The target is a DUF1870 family protein from Gammaproteobacteria.

Target sequence: MPISHDGLFFNISISLPFKLNKLSCDSSQAVSGLIVLLCNIDFLTCRQIMNGYELKALRLIFAMTTQECAQWIALDGNEANWQQWENGDHDIPANVIETLLTMRSQRKDRIHAIISKINSRIGNNTMRYFNDLSSFQAVYPNADFLEWKIYQSVANELYAHDLERLC

Starting minibinder: STAEDEAFVDMIADRLEILLNNQDVGFSFVARNGLGDPDDQSDEAHRDNMERMIDQSEQEFLDMFADNPEVRERARARHAELRRKLAAL

In silico complex, binder last:
């Protein structure tokens, strides 16, 4: 774990995988195997996984506007499409569902890791808070917009439970 | 590069986690690909299917990256996380 006693407990060496999903999956890869099947998994039946209320809830948990979600998650820049998905008017695209579930899982994992360090009395129970992406990137140069939003959501949750002070 | 290969490990592990946490989707994937008994959709079958898939995925990564210790370590760590989450079901 990279930081223990300066108030920030965060695994900064781990890049968010959803950003890289756009680059790595290729159905033309040569080997028949489970990894190939997982690369080609079709989440088109994903209404069973996430509905429009749950989509909206996750957007609000990460403090994102519908425009930001269109730009950084859907990657189509089309805010009207996002609003239709939240309203239940159209099926949520598989890439959107996958990205948000990954973000939720990383948020949960980071919260649990920090709580574990707090319970072990490692660190000083403060967490730096970043009002914009530039200030976040000054500390975490390789971080992107979504990583910043995950970080801020974790900080918000820990403060809301009296587990971290923000600085 | 190592970073790209670690990201690939992460993507596959994240997809396994989606199947783990969404039993109906997991059974659909298993049935569609002939990876289990399509007539058994019990909680025990889900856990058994996920255990086999986690083990197979990890072994496939270890074979794929036999000459890259950093990627192998990443694959082991991510699949160990999946096993902990499976045990918590």
């Amino acid at each position: 774990m990279p930081i223990s006693h300066d108030g920030l407990f965060f695994n900064i060496s781990i890049s968010l995988p959803f950003k890289l999903n756009k680059l790595s999956c290729d159905s033309s890869q040569a080997v028949s195997g489970l990894i190939v099947l997982l690369c080609n998994i079709d989440f088109l039946t994903c209404r069973q996984i996430m509905n429009g209320y749950e989509l909206k809830a996750l957007r609000l948990i990460f403090a994102m506007t519908t425009q930001e979600c269109a730009q950084w998650i859907a990657l189509d820049g089309n805010e009207a499409n996002w609003q239709q998905w939240e309203n239940g008017d159209h099926d949520i695209p598989a890439n959107v569902i996958e990205t948000l579930l990954t973000m939720r899982s990383q948020r949960k994992d980071r919260i649990h890791a920090i709580i574990s360090k707090i319970n072990s009395r490692i660190g000083n129970n403060t967490m730096r808070y970043f009002n914009d992406l530039s200030s976040f990137q000054a500390v975490y140069p390789n971080a992107d917009f979504l990583e910043w939003k995950i970080y801020q959501s974790v900080a918000n949750e820990l403060y809301a439970h009296d587990l971290e002070r923000l600085c | 590069s190592t970073a790209e290969d670690e990201a690939f490990v992460d993507m596959i592990a994240d997809r396994l986690e989606i199947l783990l946490n969404n039993q109906d989707v997991g059974f659909s994937f298993v049935a569609r690909n002939g990876l289990g008994d399509p007539d058994d959709q019990s909680d025990e079958a889900h856990r058994d299917n996920m255990e086999r898939m986690i083990d197979q995925s990890e072994q496939e990564f270890l074979d794929m990256f036999a000459d890259n210790p950093e990627v192998r370590e990443r694959a082991r760590a991510r699949h160990a996380e999946l096993r902990r989450k499976l045990a918590a079901l």

Every structure and effect on binding described here is a computed prediction, and none has been measured.

What does M53F do in the binder's third helix, where methionine rests against the target's L34? The variant ranks about level with the starting design, which remains the parent sequence. Phenylalanine meets the same leucine, so the site seems to accept either hydrophobic side chain.

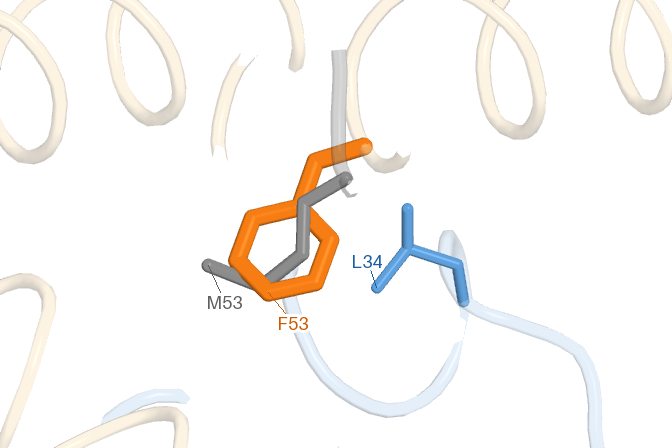
M53F beside target L34, with the old side chain gray, the new one orange and target residues blue. These views use one predicted model apiece and draw its polar contacts as dashes; a bond that most other predictions lack is treated as absent in the text.

How does M11F+L19I+L35Q+E60M fare? In the binder, first-helix M11 grazes target S24 and C39, L19 contacts I41, and loop residue L35 brushes L34 and L37. Third-helix E60 hydrogen-bonds to the backbone of target L34 and I35. The variant ranks worse and is dropped. It has no reliable pose, so contacts cannot show which substitution is responsible.

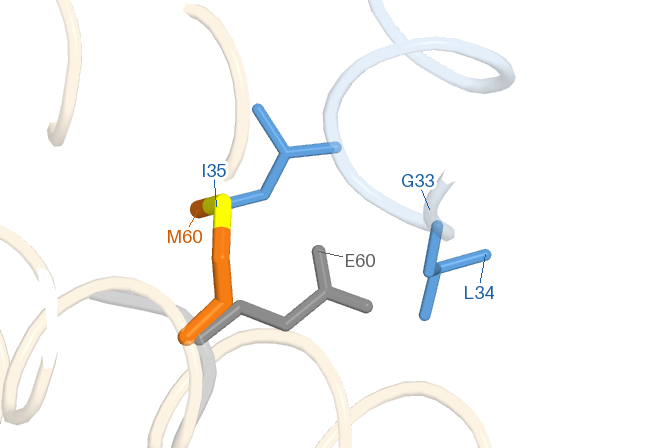
E60M laid onto the parent's pose, near target G33, L34 and I35.

What happens with I12A+L16F+F29M+R74L? The binder's I12 and L16 in helix 1 and F29 in helix 2 converge on target L38 and its neighbors, while R74 in helix 4 skims S13 and S15. Computed binding goes down, and the parent sequence stays. The variant cannot be placed with confidence; reshaping so much of one hydrophobic cluster may spoil its fit.

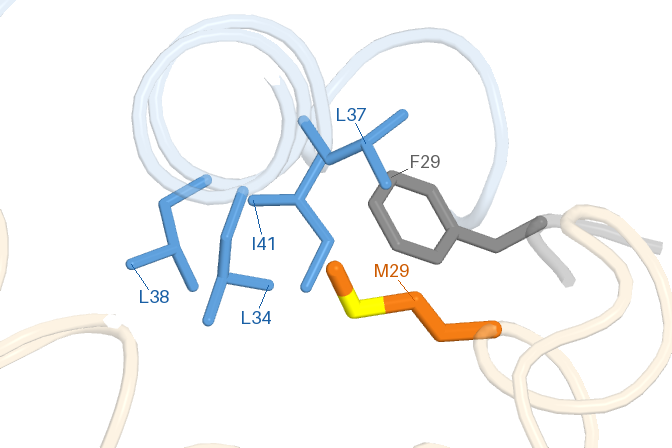
F29M with target L34, L37, L38 and I41.

And I12V+I18M+F29M+F61L, which keeps each position hydrophobic? Binder I12 and F61 touch target I35, I18 lies against F43, E98 and L101, and F29 covers L34, L37, L38 and I41. This variant is inferior by the score and is discarded, again without a dependable pose. Shape probably matters as well as hydrophobicity, though F29M, shared with the previous variant, is never tested alone.

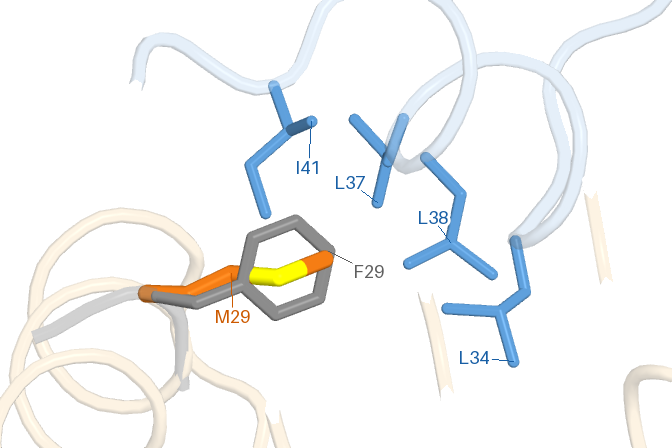
F29M superimposed on the parent's pose, among target L34, L37, L38 and I41.

What comes of D14I+N21E+S28E+R32H, spread over the first two helices? Binder D14 sits against target T102, R32 grazes D42 and T45, and N21 and S28 have no steady partner. The combination is predicted to stabilize the complex and becomes the parent sequence. Binder I14 now meets the target's I12, and E21 forms a salt bridge with K108; E28 makes only glancing contacts and H32 no lasting ones. The hydrophobic contact and the charge pair may both help, but neither is isolated.

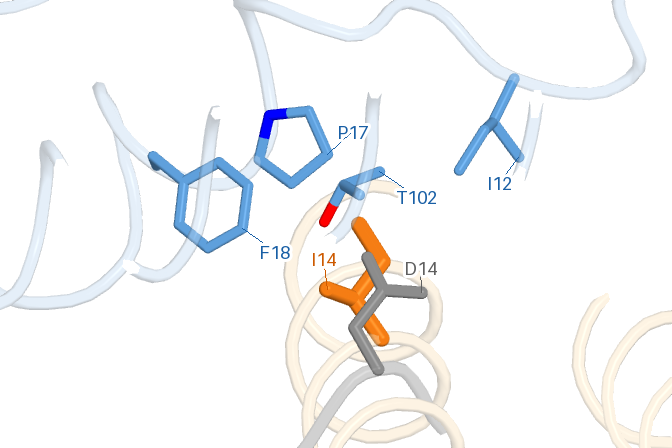
D14I with target I12, P17, F18 and T102.

How does the complex respond to E17N? This first-helix glutamate hydrogen-bonds to target S105 and lies near the like charge of D109. Computed binding goes up sharply, and the substitution is carried forward. Asparagine keeps the hydrogen bond without the charge, which likely relieves repulsion. The binder's E21 also gains a hydrogen bond to S105, although it now comes near D109 itself.

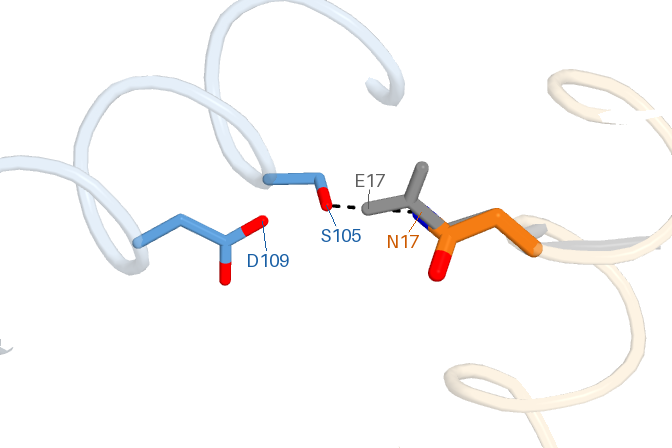
E17N beside target S105 and D109.

What is the effect of I18T+E28A+Q56E+S57N? Binder I18 contacts target E98 and L101, and E28 brushes R47. In helix 3, Q56 rests on target L34 and S57 skims L34 and I35. The ranking is essentially unchanged, so the parent sequence is retained. Binder T18 touches target F43 and L101, A28 reaches C46, E56 stays on L34, and N57 remains marginal. These positions may be tolerant, or gains and losses may cancel.

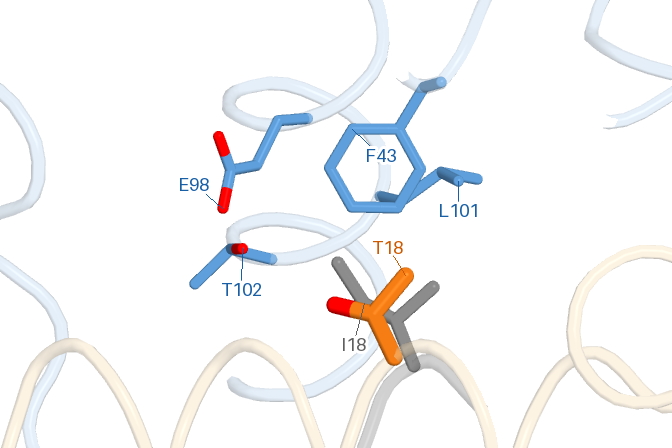
I18T with target F43, E98, L101 and T102.

What about N33S, where the binder's second helix leans on target L37? The variant ranks far worse and is set aside. The shorter serine hardly reaches L37, and binder N17 and E21 both lose their hydrogen bonds to S105, despite some new packing elsewhere. Asparagine may help seat the binder in a way that supports those distant bonds.

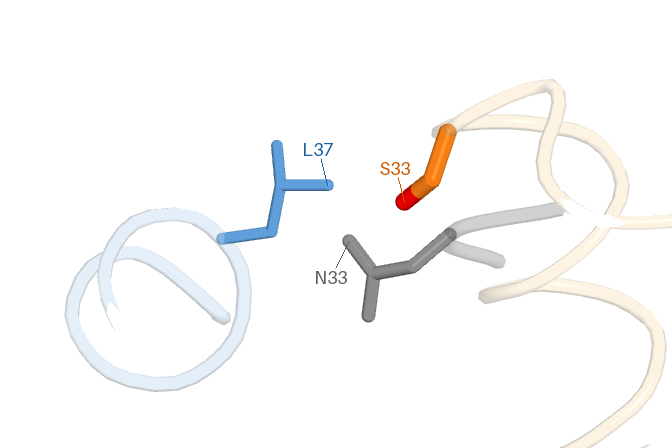
N33S next to target L37.

How does M53F+E60Y play out in helix 3? Binder M53 contacts target L34, while E60 lies against S32, L34 and I35 and hydrogen-bonds to the backbone of the latter two. The pair is superior by the score and joins the parent sequence. F53 stays on L34, and Y60 trades the hydrogen bonds for packing against V31 and I35. An aromatic ring plausibly suits this nonpolar surface. The earlier neutral result for M53F points toward tyrosine, but E60Y is not tried alone.

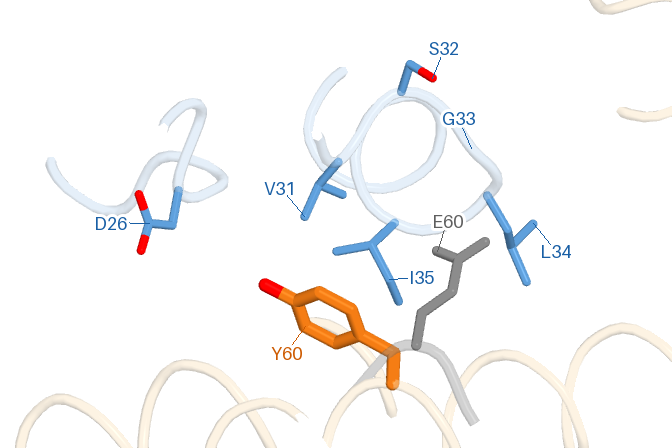
E60Y with target D26, V31, S32, G33, L34 and I35.

What follows from L35M+F61Y? The binder's loop residue L35 rests on target L37, and F61 in helix 3 only brushes I35. The variant is predicted to destabilize the complex greatly and is not kept. M35 touches both L34 and L37, and Y61 remains peripheral, but the pose shifts: binder I14 and R78 leave target I12, and E28 leaves R47. That displacement may outweigh the added local contact.

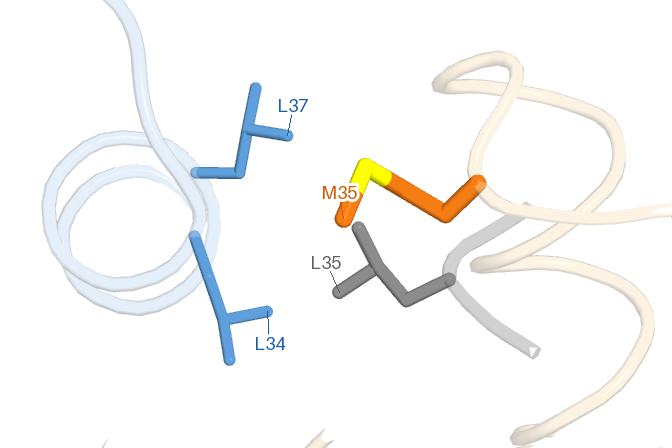
L35M beside target L34 and L37.

What if the binder carries R15E+F29K? Its R15, in helix 1, hydrogen-bonds to the backbone of target L38 and C39 and forms a salt bridge with E98. Its F29 covers L34, L37, L38 and F43. Computed binding falls steeply, leaving the parent sequence in place. No trustworthy pose emerges. Glutamate would presumably repel E98, and lysine would bring a charge into a hydrophobic patch.

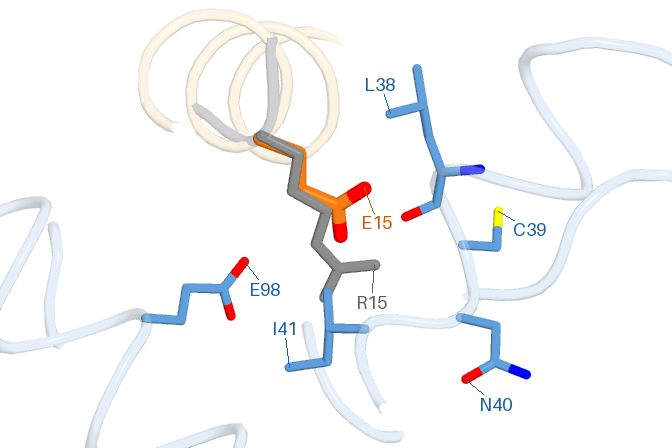
R15E laid onto the parent's pose, with target L38, C39, N40, I41 and E98.

How does R15L+L19F compare? Besides its polar bonds, binder R15 packs against target L38, I41 and E98, and L19, a turn along the helix, contacts F43. This variant is far inferior by the score and is dropped. Its placement is uncertain, but leucine cannot supply arginine's side-chain hydrogen bonds or salt bridge, and phenylalanine may crowd its site.

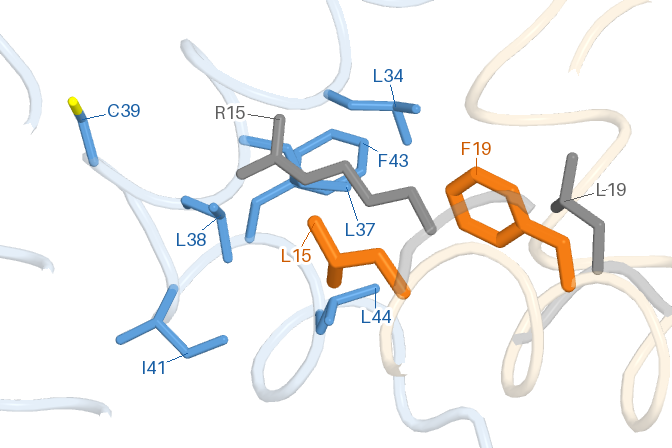
R15L+L19F with target L34, L37, L38, C39, I41, F43 and L44.

What does L16K+E21A do to helix 1? Binder L16 sits on target L38, and E21 bonds with S105 and K108 while lying near D109. The result ranks much worse, with no convincing pose, and is discarded. A charge against L38 could be costly, as could losing glutamate's polar bonds; the two effects cannot be separated.

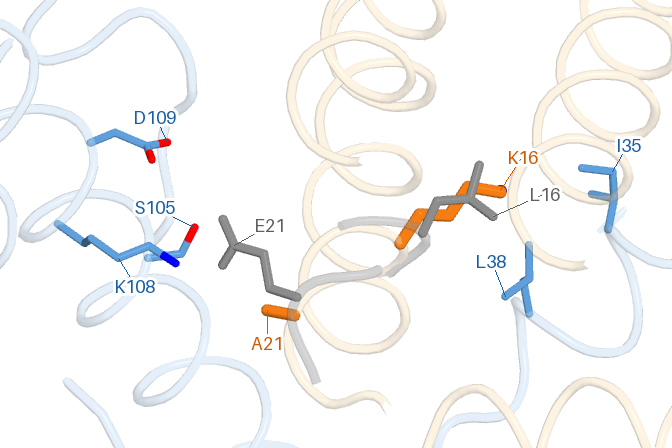
L16K+E21A superimposed on the parent's pose, with target I35, L38, S105, K108 and D109.

Where does L19Q+F29Q lead? Both original binder residues touch target F43, and F29 also spans L34, L37 and L38. The pair is predicted to destabilize the complex severely, so the parent sequence stands. No pose is well defined, but polar amides would likely cover this oily surface poorly, even without a charge.

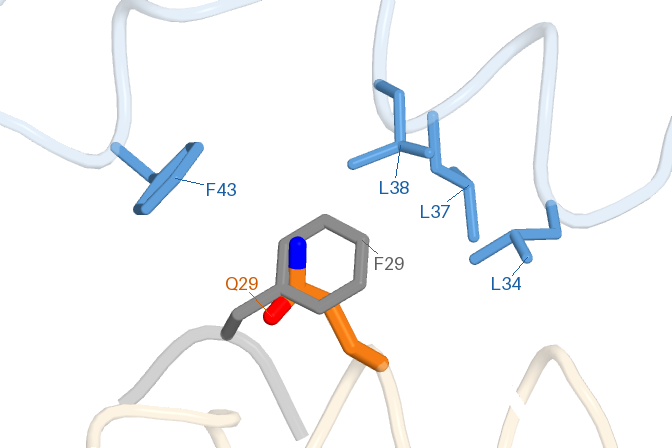
F29Q laid onto the parent's pose, with target L34, L37, L38 and F43.

How does I14N+E28W fare? Binder I14 in helix 1 touches target I12 and T102, and E28 in helix 2 rests on R47. Computed binding goes down, and neither substitution is adopted. W28 packs against I41, T45 and C46 and hydrogen-bonds to the T45 backbone. However, N14 keeps only T102, binder R78 leaves target I12, and L19 and F29 both lose F43. The lost packing may matter more than the tryptophan's new contacts.

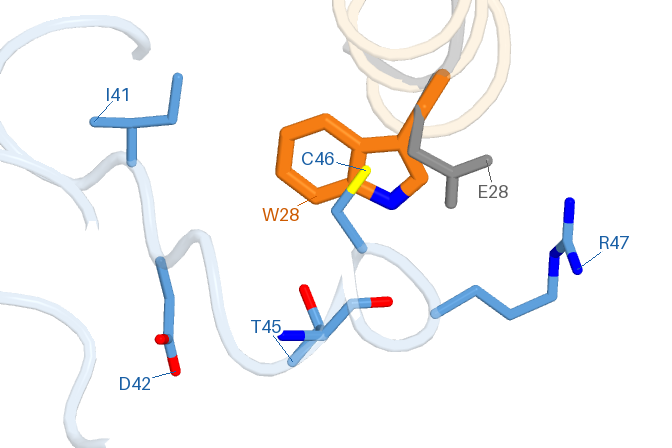
E28W with target I41, D42, T45, C46 and R47.

The best design carries D14I+E17N+N21E+S28E+R32H+M53F+E60Y. It ranks far better than the start, and its interface is predicted with confidence.

Its sequence is: STAEDEAFVDMIAIRLNILLENQDVGFEFVAHNGLGDPDDQSDEAHRDNMERFIDQSEQYFLDMFADNPEVRERARARHAELRRKLAAL

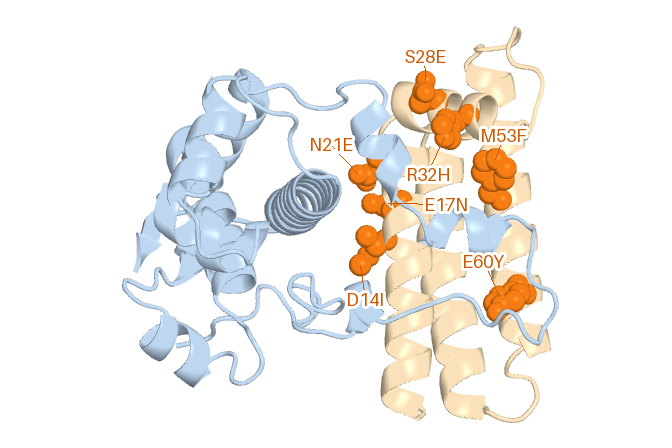
The whole final complex, with the target pale blue, the binder pale orange and side chains that differ from the start as orange spheres.

The predictions favor a binder that covers the target's L34, I35, L37, L38 and F43 with well-fitted hydrophobic side chains: I12, L16, L19 and F29, flanked by F53 and Y60. Binder I14 extends this packing to the target's I12. Among polar residues, they favor arginine at binder position 15 for the L38 and C39 backbone and E98, neutral asparagine at 17 for S105, glutamate at 21 for K108, and asparagine at 33 against L37. Only the preferences at 17 and 33 rest on single substitutions; the others are inferred from contacts and combined changes. The predictions argue against a negative charge at 17, serine at 33, replacing R15, polar or charged groups in the hydrophobic cluster, and extra local contacts that come at the expense of existing packing.